The starting design is a nanobody modelled against a bacterial cupin type-2 domain-containing protein. Every structure and binding outcome here comes from prediction, not measurement.

Target: MQTGHLLTPLPPAGPDEALDTLLARGGVRIERIVSFGQASPEGFWYDQAEDEFVVLLSGAATLRFDDGREVQLTPGVWVDIPAHCRHRVEATAAGEPTVWLAVFWPAEAGEAEADQTDRTT

Starting nanobody: DVQLVESGGGLVQAGGSLRLSCAASGFTGPFIYEYWGRQAPGKGREWVSDILIDKGSIYYASSVKGRFTISRDNAKNTLYLQMNNLKPEDTALYYCVKTARGGGGSNLVVWGQGTQVTVSS

Predicted starting complex, target first:
Amino acid sequence: MQTGHLLTPLPPAGPDEALDTLLARGGVRIERIVSFGQASPEGFWYDQAEDEFVVLLSGAATLRFDDGREVQLTPGVWVDIPAHCRHRVEATAAGEPTVWLAVFWPAEAGEAEADQTDRTT
Amino acid sequence: DVQLVESGGGLVQAGGSLRLSCAASGFTGPFIYEYWGRQAPGKGREWVSDILIDKGSIYYASSVKGRFTISRDNAKNTLYLQMNNLKPEDTALYYCVKTARGGGGSNLVVWGQGTQVTVSS
Repeated sequence: MQTGHLLTPLPPAGPDEALDTLLARGGVRIERIVSFGQASPEGFWYDQAEDEFVVLLSGAATLRFDDGREVQLTPGVWVDIPAHCRHRVEATAAGEPTVWLAVFWPAEAGEAEADQTDRTT
Repeated sequence: DVQLVESGGGLVQAGGSLRLSCAASGFTGPFIYEYWGRQAPGKGREWVSDILIDKGSIYYASSVKGRFTISRDNAKNTLYLQMNNLKPEDTALYYCVKTARGGGGSNLVVWGQGTQVTVSS
């Protein structure tokens, strides 16, 4: 049995987001992501082979999807991101940490049929 | 490209042992999470055992606990599954899955083709 706290302590601000894999079991991964103002570079889109559930715990963020929709995340907002649903981080809060909790699990076999093209851009 | 190659499957009598290997090529960076799954004819995928590499956490499905042992050779980036006291219900295609960090903080998930294990009465 393990316990922990997602909001304290946080790493100090740095040039890159801090990623910490908290738990991985049964094909499922649970990660804490801490952003301090980072956003996706121009032209970058996530295109991942896993299904994802992500919730914002602290701070603020904006996600943009390939169909043009944007989601404004404040603490408590969650998003279900199916495999290969292209998305990018448009913004995260400046001047304060943004803490995300992300859960990843394998896509269903039909959705995973692109295993040989399973790369993110 | 990253490729996973499983080996060590075959036909074995009940009570026997097999050792599966999963070697990675085309990738020299660290993997973060690795697991074995299996799929019996006409059934869905079943998770068998996994390892979260940085924390050293290892788990087993209840159906194999005490009979199977997962391990890895860090120098060779090779994942192993030692299967003892094999039973006919262990008959399945066994596959490995490995997760690494890709460029830009993205996750790279790679699936092997699988190796067949057949356990006769």

Numbering is sequential along each chain, not an antibody scheme. The nanobody's Y33, Y35, W47, D50, L52 and Y59 gather around a target hairpin that turns at G26 and G27. Its K55 and R101 form salt bridges with target D20 and E31, respectively, while T99 rests against target R29.

The first candidate combines Y35M in CDR1, where tyrosine meets target G27, with V109H in CDR3, where valine meets target E50. It is predicted to underperform the start by a wide margin. No reliable pose emerges, so I cannot trace the damage to either substitution.

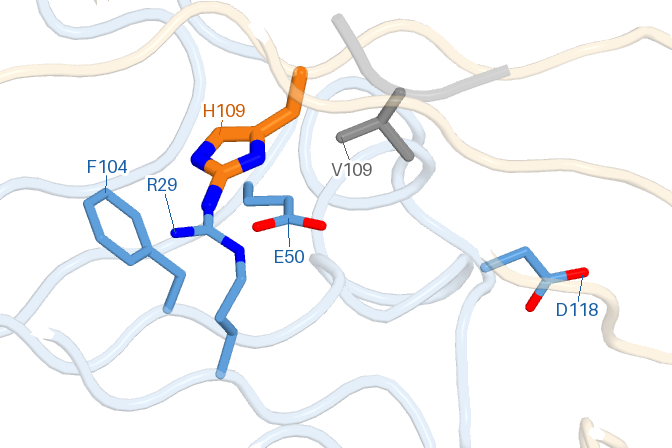
V109H near target R29, E50 and F104, with the old side chain gray, the new one orange and target residues blue. Here and below, any dashes link polar atoms that lie close in one sampled model; only those that persist from model to model count as bonds in the text.

Y33I replaces a CDR1 tyrosine that lies against target A24, G27 and R29 and hydrogen-bonds to the G27 backbone. The computed binding call is a large loss. The pose is uncertain, but isoleucine has neither a flat ring nor a hydroxyl, and the site probably uses both.

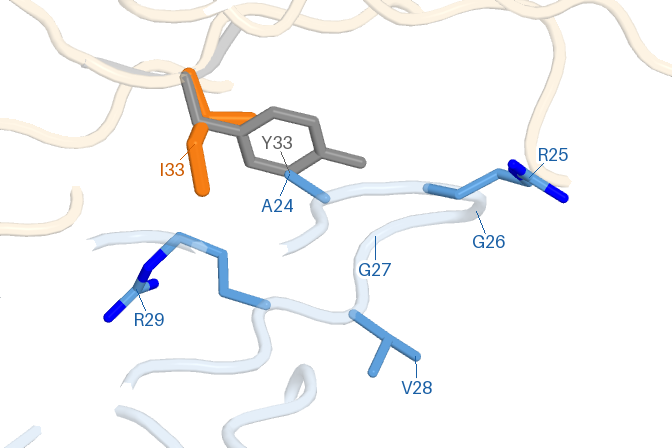
Y33I overlaid on the earlier pose, beside target A24 through R29.

Y59F removes a CDR2 hydroxyl bonded to target R25, while N107S shortens a CDR3 residue that grazes target R29, E31, E50 and F104. The variant is modelled as a compromised binder. It has no dependable placement, and either substitution could be responsible.

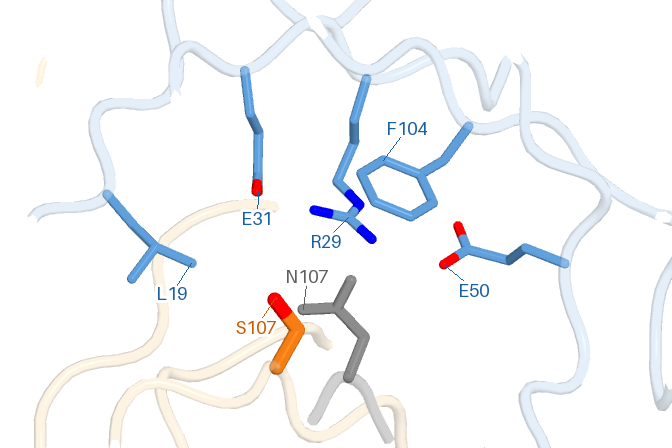
N107S near target R29, E31, E50 and F104.

Y33N with T99D changes the tyrosine at the target's turn and the CDR3 threonine against target R29. The pair is predicted to fall far short of the start. Aspartate might have paired with that arginine, but no convincing complex forms; as with Y33I, I suspect the missing tyrosine.

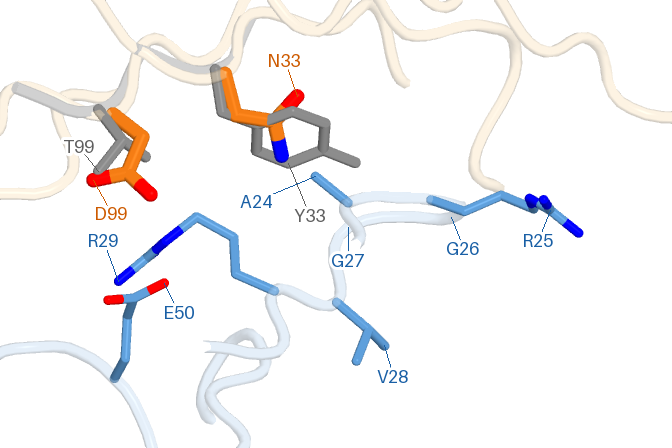
Y33N and T99D overlaid on the earlier pose, near target G27, R29 and E50.

I32M alters a CDR1 residue skimming target T21, R29 and E31, and Y35F alters the ring against target G27. The computed call is a loss. M32 now meets target R29, F35 adds target P106, and K55 trades target L22 for a backbone hydrogen bond at T21. These contacts do not explain the decline.

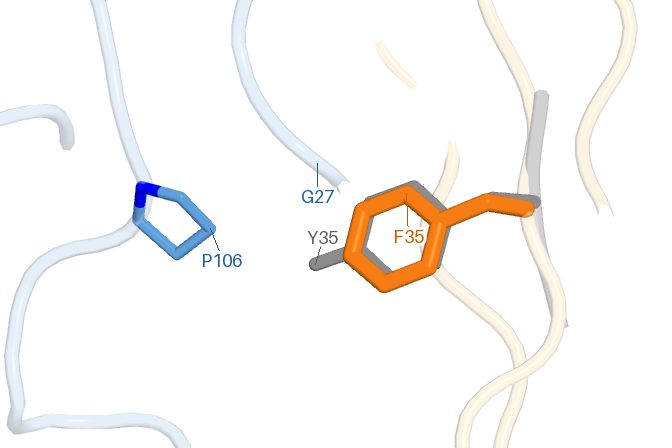
Y35F with target G27 and P106.

S106T and V109I each add a carbon in CDR3, where serine brushes target F44 and Y46 and valine touches target E50. This is modelled as a badly compromised binder, without a trustworthy pose. Both substitutions tried at 109 accompany large losses, though neither is tested alone.

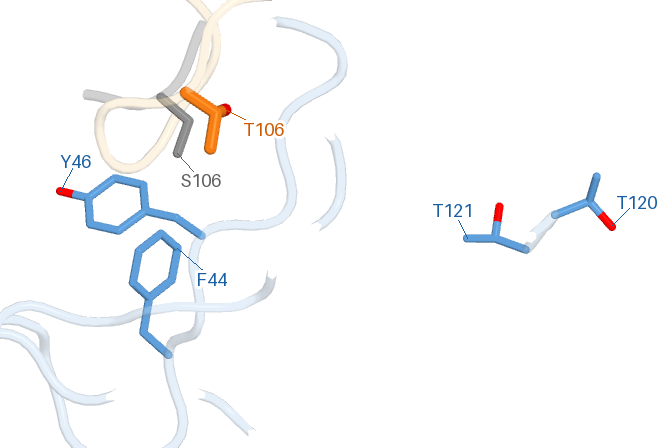
S106T near target F44 and Y46.

I32L, K55H and S106M change two lightly engaged positions and the CDR2 lysine that pairs with target D20 and leans on L22. The set is predicted to underperform the start severely. Histidine, mostly neutral, would make a poor salt bridge, but three changes and an unresolved pose leave the cause open.

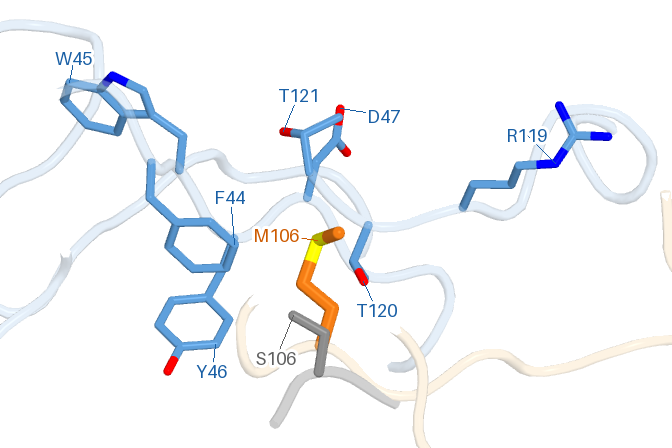
S106M overlaid on the earlier pose, near target F44, Y46 and D47.

I32Y and S106Y put rings at those same two peripheral positions, facing target R29 and E31 and target F44 and Y46, respectively. The predicted call is essentially no change, and the start is retained. Y32 hydrogen-bonds to its two neighbours, Y106 settles against the aromatic pair, and N107 bonds to target E31. However, the pose shifts, K55 leaves target D20 and L22, and Y59 loses its bond to target R25, so gains and losses may cancel.

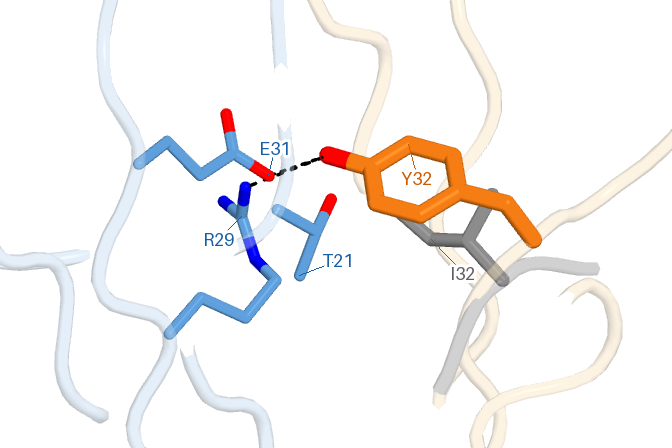
I32Y with target T21, R29 and E31.

G104Y and S106Q enlarge two CDR3 residues that only skim target F44 and Y46. The variant is modelled as an improved binder and becomes the best design so far. Y104 lies against target P41 and F44, with a backbone hydrogen bond to Y46, while Q106 covers target F44 and Y46. Together they probably bury an aromatic patch that glycine and serine left exposed.

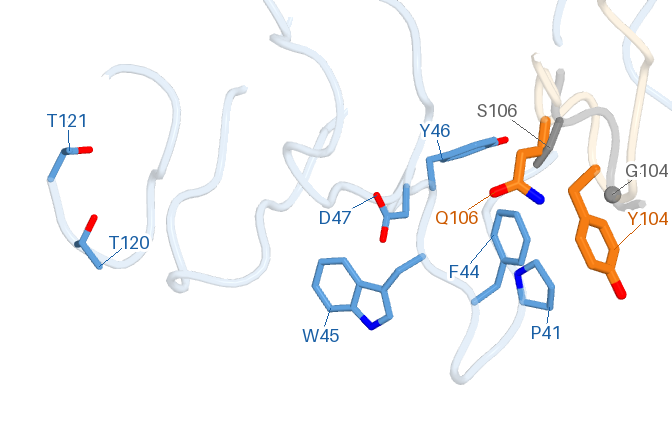
G104Y and S106Q with target P41, F44 and Y46.

On that background, D50N, K55R and Y59S rework CDR2. D50 bonds to the target G26 backbone, D50 and Y59 both touch target R25, and K55 pairs with target D20. The set is predicted to greatly underperform the best design so far. No pose is secure; losing both an acid and a ring beside the target arginine is one plausible cause.

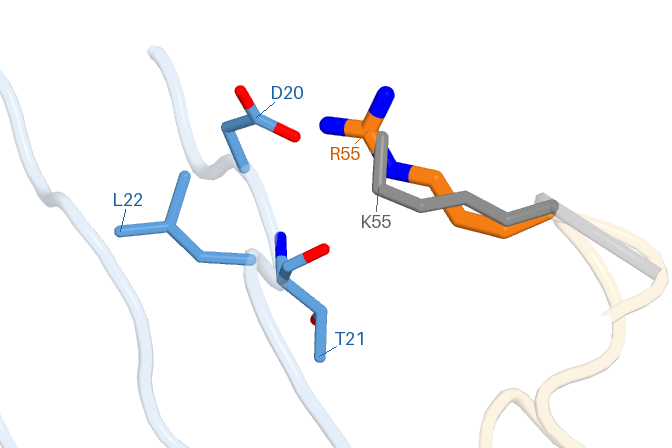
K55R overlaid on the earlier pose, beside target D20, T21 and L22.

I32L, Y33F and Y104W alter the loosely engaged isoleucine and the tyrosines against target G27 and F44. The computed call is a large loss. There is no reliable pose to inspect, but phenylalanine cannot make Y33's hydroxyl bond, which fits the other losses at 33 without isolating the cause.

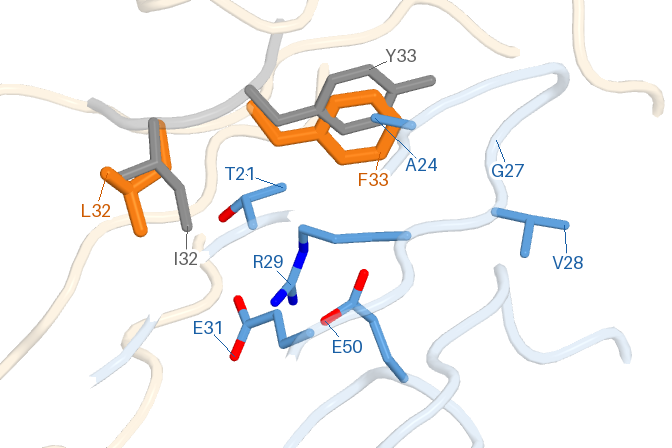
Y33F and I32L near target A24, G27, R29 and E31.

Q106Y replaces the glutamine lying across target F44 and Y46. It is modelled as roughly equivalent to the best design so far, and glutamine stays. Tyrosine keeps both contacts and reaches target D47, bonding to its backbone, while L52 picks up target L23. Perhaps glutamine already covers the useful part of this patch.

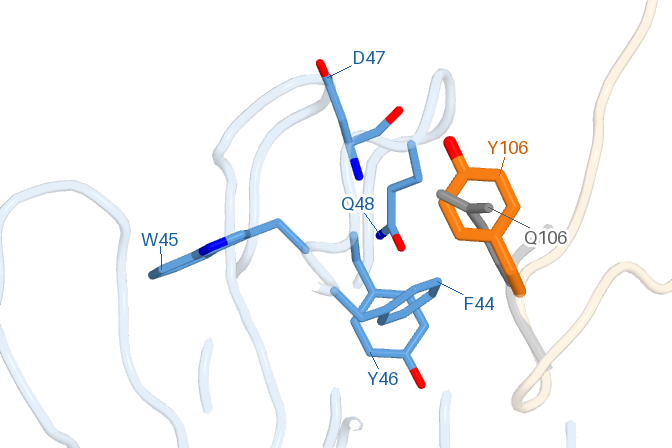
Q106Y with target F44, Y46 and D47.

T99I swaps the threonine against target R29 for a larger, nonpolar side chain. It is predicted to outperform the best design so far and is carried forward. I99 still meets target R29, and V109 gains target A49. Isoleucine may better suit the aliphatic stretch of the arginine side chain.

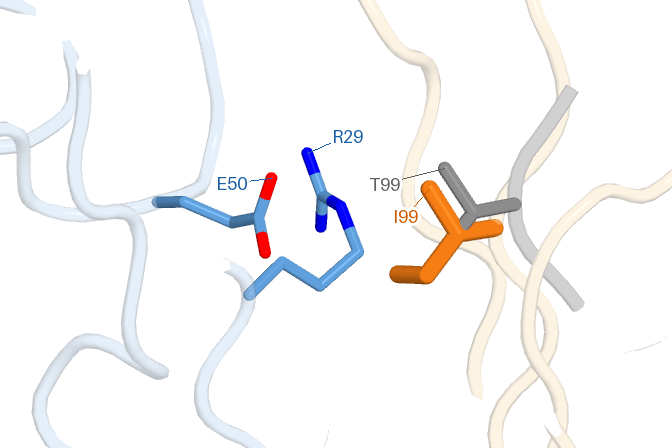
T99I with target R29 and E50.

K55D, R101N and Q106F come next. K55 pairs with target D20; R101 pairs with target E31 and contacts L19 and T21; Q106 covers the aromatic patch and now bonds to the target D47 backbone. The computed call is a large loss, with no settled pose. Removing both positive partners and putting an acid beside target D20 probably spoils the charge match.

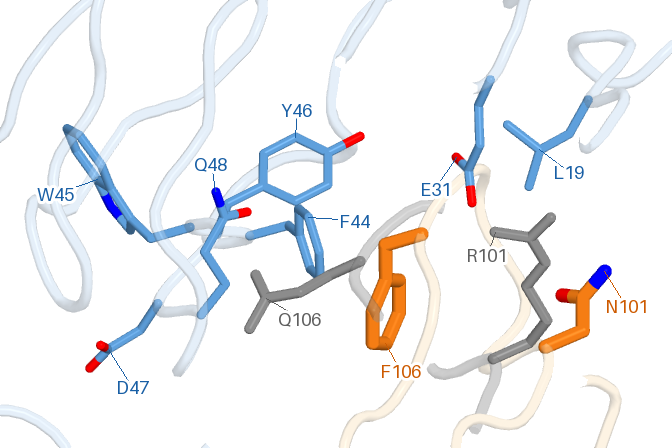
Q106F and R101N near target L19, E31, F44 and Y46.

D54S changes a CDR2 residue with no lasting target contact. The variant is modelled as about equivalent and is not kept. Serine grazes target T21, while K55 loses its bonds to target D20 and T21, suggesting that this salt bridge is dispensable here.

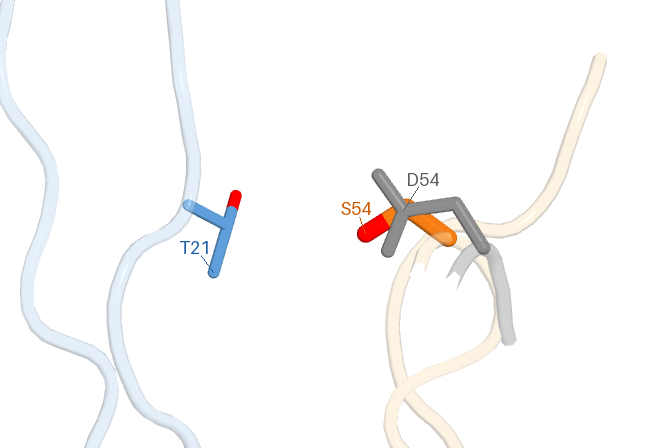
D54S beside target T21.

P30R in CDR1 comes with G102L and G103A in CDR3; of the old residues, only G103 even brushes the target, at F44. The set is predicted to outperform the best design so far, and all three are kept. None of the new residues holds a target contact, and K55 and Q106 lose their bonds to the target backbone, so contacts do not explain the gain. Replacing two glycines might stiffen CDR3, but that is conjecture.

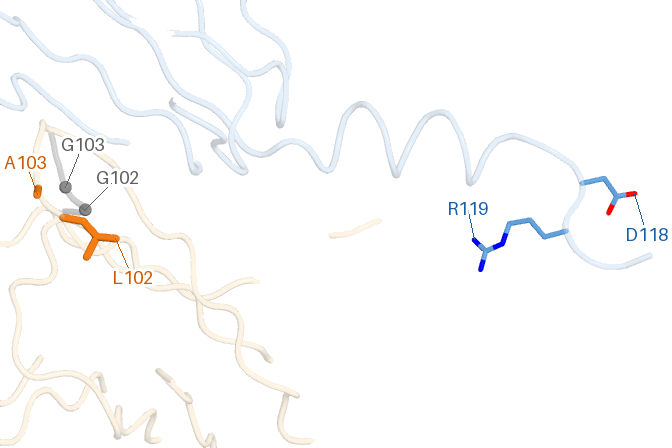
G103A and G102L with target D118 and R119.

I53P changes another CDR2 residue that makes no consistent target contact. The predicted call is a loss. Proline also stays clear, while K55 exchanges target L22 for a bond to the T21 backbone. Its constrained backbone may distort the loop carrying L52 and K55.

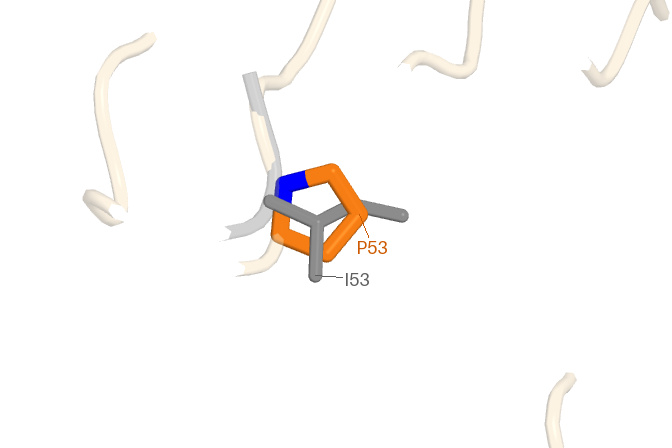
I53P, with no target residue near enough to draw.

D50N and G105A change the aspartate at target R25 and G26 and a CDR3 glycine grazing target L19. The variant is modelled as a severely compromised binder. A105 meets target L19 more fully, but N50 bonds to the target A24 backbone instead of G26, and target G27 leaves Y33 and Y35 for W47. That disturbed grip on the turn is the likely cause, consistent with the earlier candidate containing D50N.

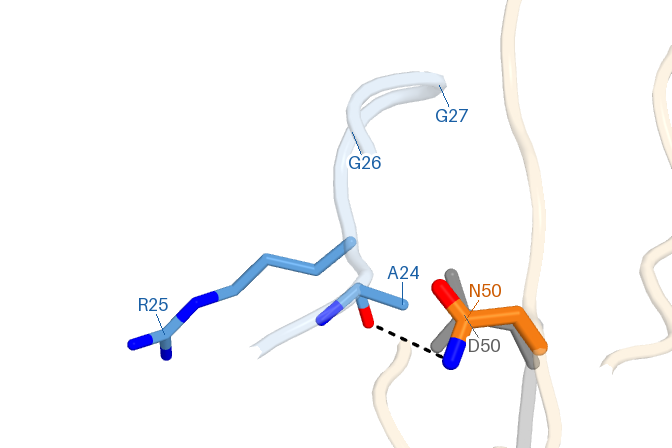
D50N with target A24 through G27.

The best design overall carries P30R, T99I, G102L, G103A, G104Y and S106Q. It has a confidently modelled interface and is predicted to bind far better than the start.

Final nanobody: DVQLVESGGGLVQAGGSLRLSCAASGFTGRFIYEYWGRQAPGKGREWVSDILIDKGSIYYASSVKGRFTISRDNAKNTLYLQMNNLKPEDTALYYCVKIARLAYGQNLVVWGQGTQVTVSS

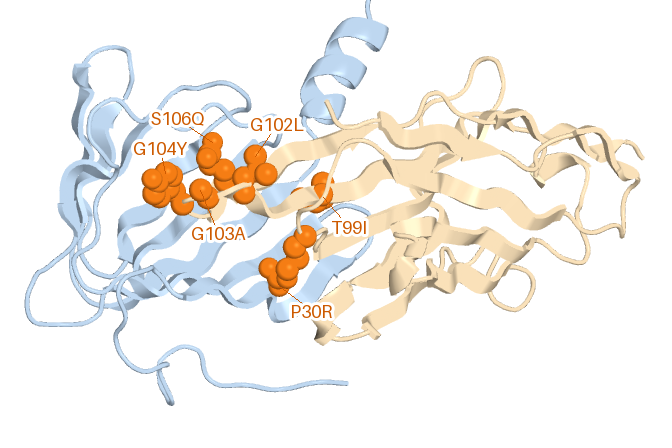
The whole final complex, with the target pale blue, the binder pale orange and side chains that differ from the start as orange spheres.

The predictions favor, above all, an undisturbed grip on the target's hairpin: tyrosine at binder position 33 and aspartate at 50 to bond with the backbone of the turn, surrounded by the aromatic Y35, W47 and Y59 and the aliphatic L52. They also favor keeping the binder's basic R101 opposite target E31 and, less certainly, K55 opposite target D20, with the compact V109 against target A49 and E50.

The predicted gains come from covering the target's P41, F44 and Y46 patch with tyrosine at binder position 104 and glutamine or tyrosine at 106, from nonpolar isoleucine at 99, and from R30, L102 and A103 as a group. Avoid replacing binder Y33 or neutralizing D50, be wary of stripping the positive charges that face the target's acids, and do not assume that an extra contact means a better design.